# Fitting an antibody Fv to an Acidihalobacter UPF0235 protein

An arginine, the first of three in a row on one strand, marked this site on UPF0235 protein BJI67_14490 from Acidihalobacter. All structures and outcomes here were computed, and none was checked by experiment.

Target: MDDATPDSSPCRRRGNDLLLAVRVQPRASRAKLGEVTNGRLRIYLSAPPTDGQANAQLIELVAKAFGTAKTRVQLLRGGQSRDKDLLIGAPTRLPSSLSDTAE

Starting Fv: VH: QVQLVESGGGVVQPGRSLRLSCAASGFTVSKYHMHWVRQTPDRGLEWVAIIFHSGDVTFYADSVKGRFTISRDNYKNTLYLQMNSLRAEDTAVYFCARALNPYSIWDYIAYWGQGTLVTVSS VL: DIQMTQSPSTLSASVGDRVTITCRASQSVYRFLAWYQQKPGKAPKLLIYKASKLHTGVPSRFSGSGSGTEFTLTISGLQPDDFVTYYCLQDYNGDTFGQGTKVEIK

The predicted pose of the binder on its target:
Amino acid sequence: MDDATPDSSPCRRRGNDLLLAVRVQPRASRAKLGEVTNGRLRIYLSAPPTDGQANAQLIELVAKAFGTAKTRVQLLRGGQSRDKDLLIGAPTRLPSSLSDTAE
Amino acid sequence: QVQLVESGGGVVQPGRSLRLSCAASGFTVSKYHMHWVRQTPDRGLEWVAIIFHSGDVTFYADSVKGRFTISRDNYKNTLYLQMNSLRAEDTAVYFCARALNPYSIWDYIAYWGQGTLVTVSS
Amino acid sequence: DIQMTQSPSTLSASVGDRVTITCRASQSVYRFLAWYQQKPGKAPKLLIYKASKLHTGVPSRFSGSGSGTEFTLTISGLQPDDFVTYYCLQDYNGDTFGQGTKVEIK
């Protein structure tokens, strides 16, 4: 029931969908999810930050991590920015970095 | 200054349709999440629908899903609510409203129009 | 859906009083909570967002606090224009208003 960081949550819900704030770090050695910092989930990407490549890797990583199809992950804002906002359609799980026991 | 002016309310029979309009001035509608919220004396304020600044994401209250459609015309700077299959419980004052900040998915309903009355009765 | 319960439903007070209105969420909404004031026949006006931040132009006698499931709006030194209705709104999961609290002159 309790949340240790109540005003720093990187996600908010709309029905079965999840809105997620991320900060990408490109040119990492491998793609992975990181920690929540300043209300954003850090996501490491190995793809270059050029048009489309990093965003495509981001969508694929998020779809896998949240258990949904790539076509159900939409980039709402931040196509050229490290700060990005995503809509995740009908996720079936939450990654451990976002999990509390209650949700 | 931010202004929102609703129109299109009126008296209609159950099962009929009505389209509400919300003319916006002082800001660009496509920069903000835009909302419809309705109010009755017995149920208070009820959120109805949102259209995201991107324009291709919408959500609806369960009570209106499949019957109402939120949309906008960026050229006219106008928000719409198409209300089909109206029921008596849809009788309310309908407000259009704008989110506090542009482009943010974490934002609050901040600026409201004065509302337009929709009455659904036989 | 998240349920929002305000208390009290009606509150009687005098000019100059300090009053507190409570809003309880059925599950945590973190700090995604706003407070609105509504005068009869008018649209709601945003007072407080993110649980405790004053919206531009709102007098400092209004304050908000809380996180998670319990939130309060405090009005320190009620003025004649404050005897109106107040609503909370959560926007963590969808948008849900409380049922309102009417502040009446004693």

Numbering is sequential along each chain. H: and L: mark the binder's heavy and light chains, and target residues have no prefix. Initially, CDR-L3 lay along R12, R13 and R14, CDR-H3 also reached R12, and CDR-H2 covered leucines L19, L76 and L87.

## Step 1: H:59 and H:103

With F to E at position H:59 and Y to W at position H:103, the predicted interaction suffered badly. The original rings had rested against R14 and R77, respectively. The variant could not be placed reliably, so its contacts offered no explanation, and the starting design remained the running best.

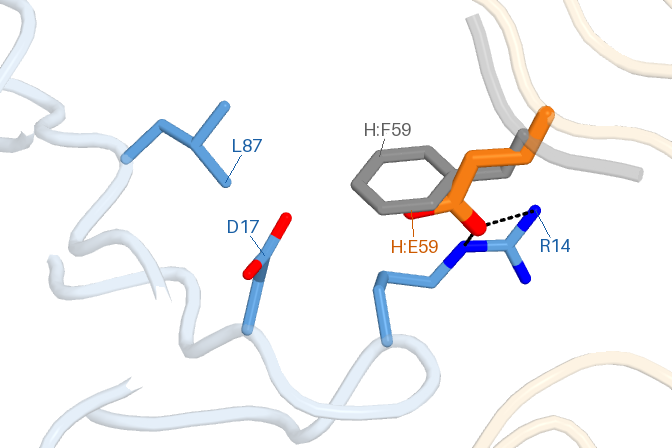
F to E at position H:59 near R14, D17 and L87, with the old side chain gray, the new one orange and target residues blue. Throughout, dashed lines are the polar contacts of just the one model drawn; the text follows the consensus of the predictions, so the two can differ.

## Step 2: L:92

Swapping Y to Q at position L:92 improved predicted binding. Glutamine preserved the packing against R12 and the main-chain pairing with R13, and added a hydrogen bond to the backbone of C11. Its amide probably suited the strand's available peptide groups better than a ring did. Elsewhere, H:I105 reached L76, H:W106 hydrogen-bonded to D85 and L:K53 met D2. The swap was kept.

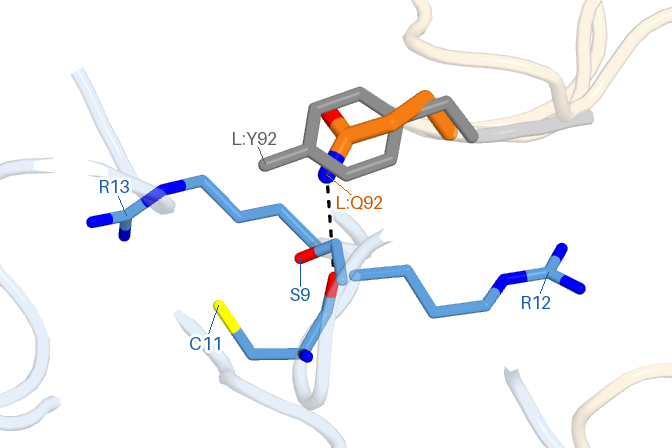
Y to Q at position L:92, with C11, R12 and R13.

## Step 3: L:95

D to F at position L:95 strengthened modelled binding. A salt bridge with R14 gave way to packing, plausibly because an aromatic face sits well against arginine's flat, charged end. The backbone of L:D91 switched its hydrogen bond from R12 to R14, while H:I50 left R14 and L:K53 left D2. This became the running best.

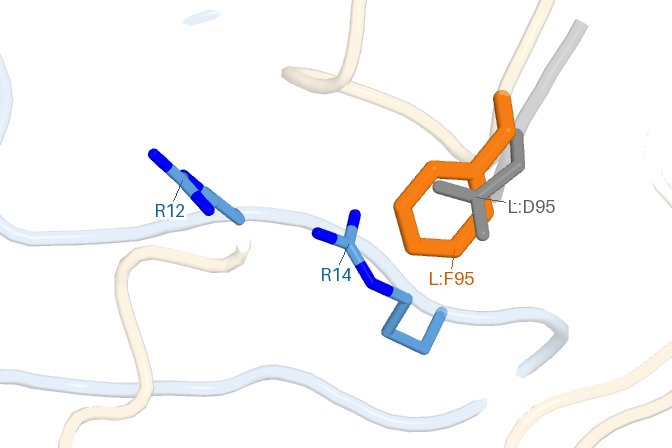
D to F at position L:95, beside R12 and R14.

## Step 4: H:105

I to R at position H:105 was predicted to be detrimental. Arginine retained the backbone hydrogen bond to R12 and the D85 contact, but traded L19 for A21 and bonded to the backbone of G39. It also came close to R40. Repulsion and lost hydrophobic packing may have outweighed the new bond, and isoleucine stayed.

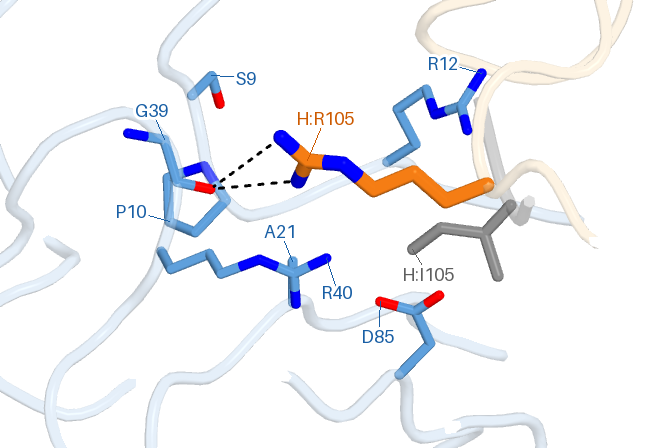
I to R at position H:105, among R12, A21, G39, R40 and D85.

## Step 5: L:91 and L:94

D to Y at position L:91 with G to W at position L:94 came out far worse than the running best in the prediction. The aspartate had formed a salt bridge with R12, and the glycine had paired with the backbone of R13. Two bulky rings might have crowded this strand, but no trustworthy arrangement emerged to show it. Both were dropped.

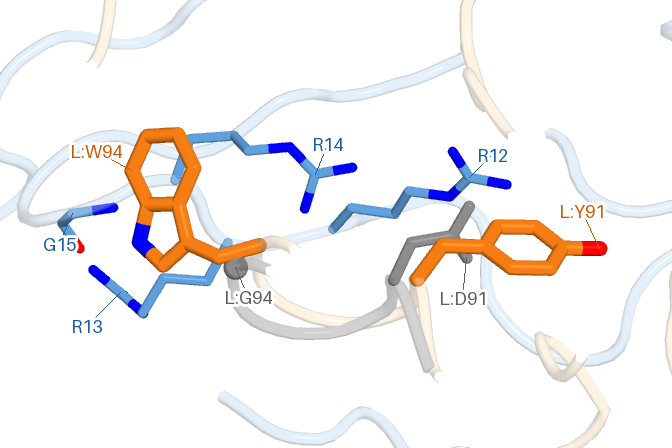
D to Y at position L:91 and G to W at position L:94, laid onto the earlier pose beside R12, R13, R14 and G15.

## Step 6: L:50

After K to N at position L:50, the computed interaction was essentially unaffected. Lysine had only grazed D2, and asparagine only grazed D3, so little seemed to be at stake. Lysine was retained.

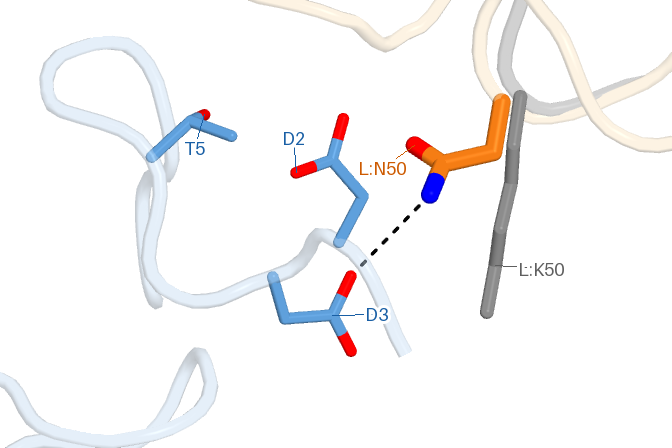
K to N at position L:50, near D2, D3 and T5.

## Step 7: H:108

Swapping Y to A at position H:108 did almost nothing to predicted binding. Tyrosine's hydrogen bond to R12 disappeared, and alanine made no lasting contact. R12 had other partners, which perhaps made this one dispensable. The running best stood.

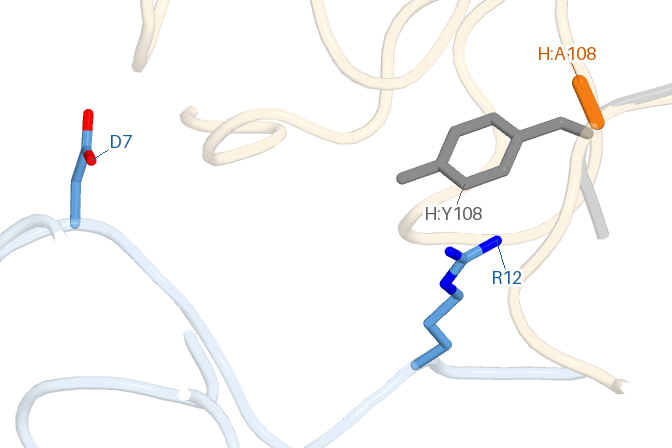
Y to A at position H:108, with D7 and R12.

## Step 8: H:106

W to Y at position H:106 had no appreciable effect on modelled binding. The smaller ring lost P10 and A21 but still lay against R12, suggesting that this contact sufficed. Tryptophan stayed.

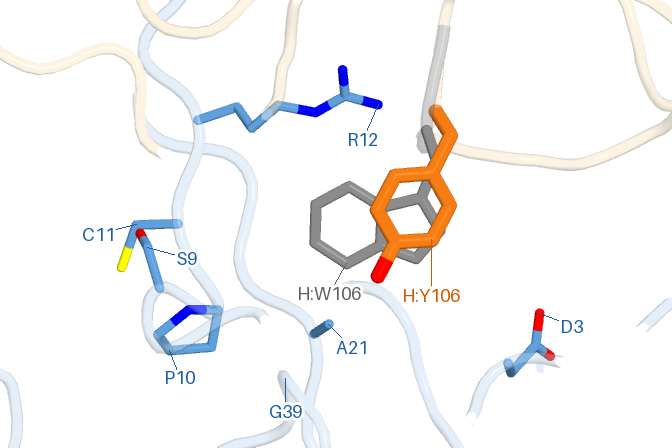
W to Y at position H:106, beside P10, R12 and A21.

## Step 9: L:30

Y to T at position L:30 was predicted to be roughly neutral. Threonine still touched S9 but gave up the packing on D100 and the hydrogen bond to its backbone. That longer reach apparently added little, and the swap was not adopted.

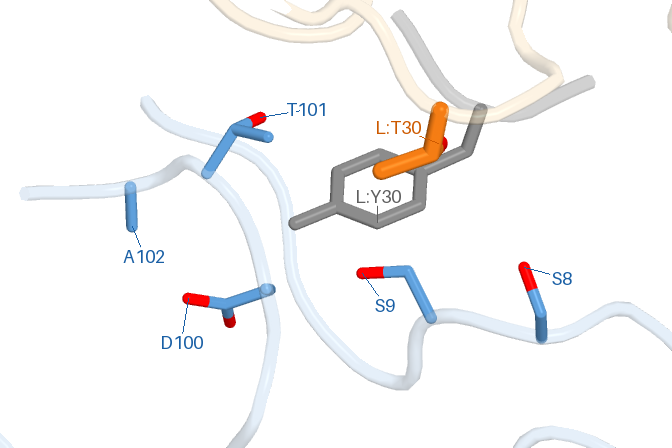
Y to T at position L:30, near S9, D100 and T101.

## Step 10: H:108

Y to D at position H:108 came out level with the running best in the prediction. Although an acid could in principle pair with R12, aspartate found no stable contact to replace tyrosine's hydrogen bond. As with alanine, the swap was set aside.

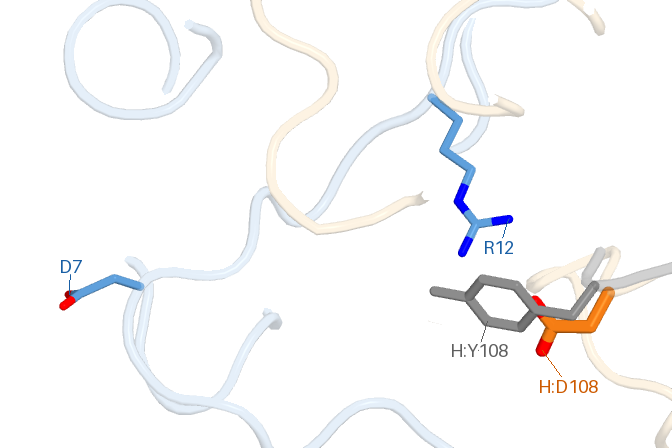
Y to D at position H:108, with D7 and R12.

## Step 11: H:59 and L:32

With F to E at position H:59 and F to L at position L:32, the modelled interaction suffered severely. H:F59 had lain against R14 and D17; glutamate kept R14 but put a negative charge beside D17. L:L32 held R12 and lost S9. Elsewhere, L:R31 gained a salt bridge with D7, and H:D56 lost its hydrogen bond to Q74.

Neither swap was kept. The same glutamate had featured in step 1, making repulsion from D17 a reasonable suspect, though that swap was never tested alone.

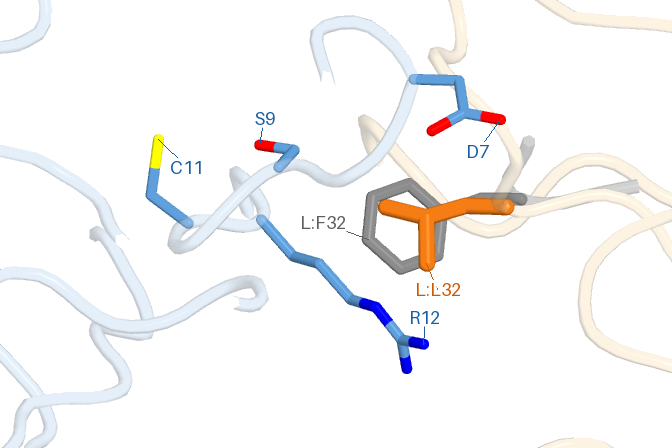
F to L at position L:32, beside S9 and R12.

## Step 12: L:93

Swapping N to D at position L:93 made little difference to computed binding. These similarly shaped side chains both leaned on R13, and the added charge produced no salt bridge. Asparagine remained.

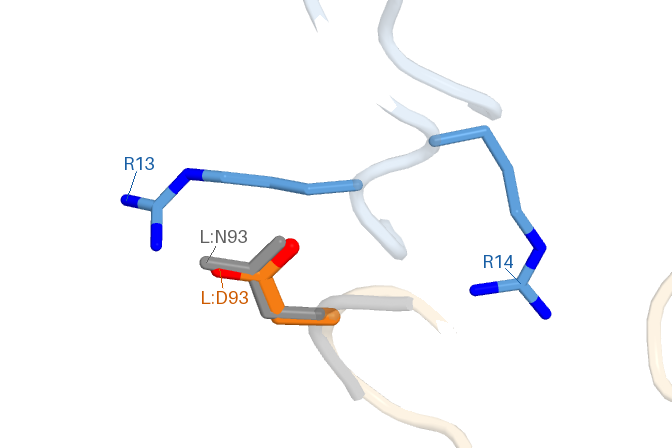
N to D at position L:93, with R13 and R14.

## Step 13: H:52 and L:32

F to L at position H:52 together with F to N at position L:32 improved predicted binding. H:L52 merely brushed L19 and L76, where the ring had packed. L:N32 lost S9 but stayed against R12 and added a hydrogen bond to it. That bond, which leucine in step 11 could not supply, was a plausible source of the gain, but neither swap was isolated. Both were carried forward.

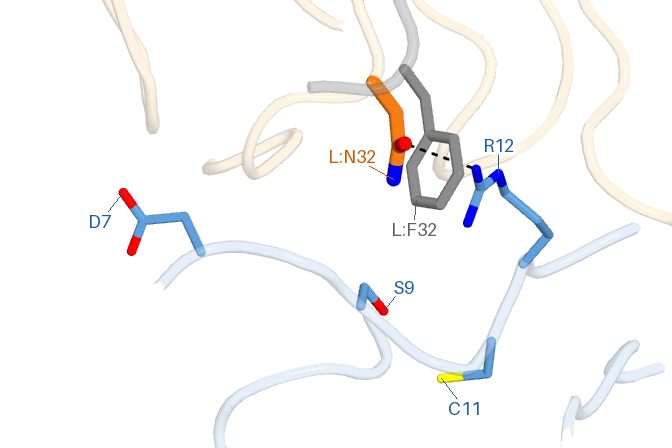
F to N at position L:32, beside S9 and R12.

## Step 14: H:103 and H:106

Y to G at position H:103 with W to F at position H:106 was computed to be about neutral. Glycine replaced ring packing on R77 with a hydrogen bond from its backbone, while phenylalanine kept R12 and A21 but lost P10. H:H53 settled against L76 and bonded to its backbone, possibly compensating. The pair was not kept.

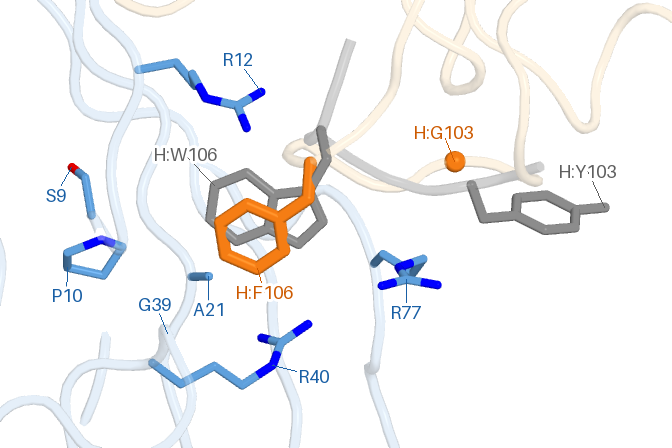
Y to G at position H:103 and W to F at position H:106, with P10, R12, A21 and R77.

## Step 15: H:53 and L:55

H to W at position H:53 with H to Q at position L:55 roughly matched the running best in the prediction. At H:53, a glancing touch on L76 became packing against R77, while neither residue at L:55 engaged the target steadily. L:D91 lost its salt bridge with R12, perhaps offsetting any gain. Both histidines stayed.

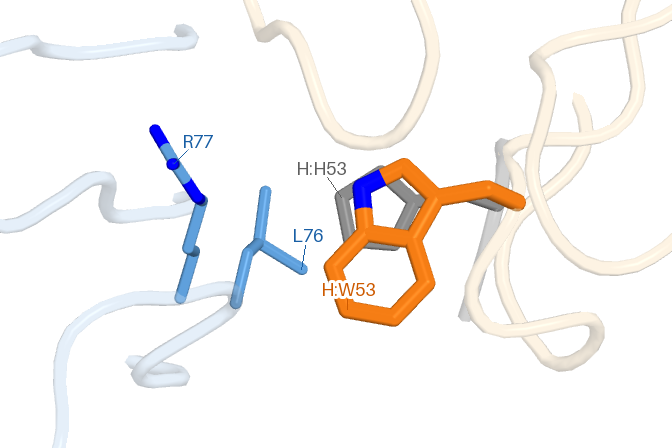
H to W at position H:53, near L76 and R77.

## Step 16: L:94

After G to D at position L:94, the predicted interaction was much the same. Aspartate preserved the main-chain pairing with R13, touched R14 and hydrogen-bonded to the backbone of G15, while L:Y30 lost its bond to the backbone of D100. There seemed to be room for a small side chain, but glycine was retained.

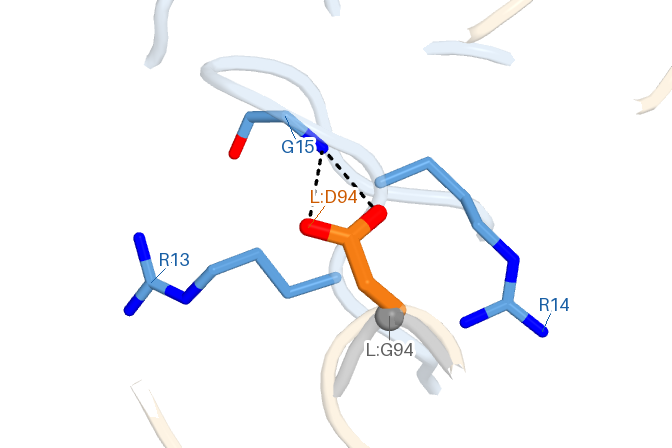
G to D at position L:94, beside R13, R14 and G15.

## What this target wants from a binder

The best design came from step 13 and was predicted to bind far better than the start, with a confidently modelled interface. It carried Y to Q at position L:92, D to F at position L:95, F to L at position H:52 and F to N at position L:32.

Final Fv: VH: QVQLVESGGGVVQPGRSLRLSCAASGFTVSKYHMHWVRQTPDRGLEWVAIILHSGDVTFYADSVKGRFTISRDNYKNTLYLQMNSLRAEDTAVYFCARALNPYSIWDYIAYWGQGTLVTVSS VL: DIQMTQSPSTLSASVGDRVTITCRASQSVYRNLAWYQQKPGKAPKLLIYKASKLHTGVPSRFSGSGSGTEFTLTISGLQPDDFVTYYCLQDQNGFTFGQGTKVEIK

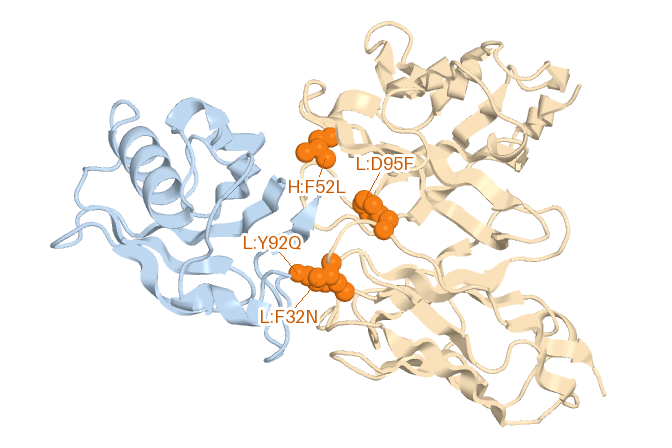
The final complex, with the target pale blue, the binder pale orange and side chains that differ from the start as orange spheres.

The predictions favored a binder that engaged both backbone and side chains from C11 to R14. That meant an amide at L:92 for the backbone of C11, main-chain pairing with R13 from L:92 and L:94, and an aromatic ring at L:95 against R14. Around R12 sat an acid at L:91, a ring of variable size at H:106 and a small amide at L:32, the last tested only alongside H:L52. Hydrophobic side chains were preferred at H:105, against L19 and A21, and probably at H:59.

The predictions disfavored positive charge at H:105 near R40, combinations placing an acid at H:59 near D17, and bulky rings at L:91 and L:94 together. Despite the row of arginines, no variant that added an acid improved predicted binding.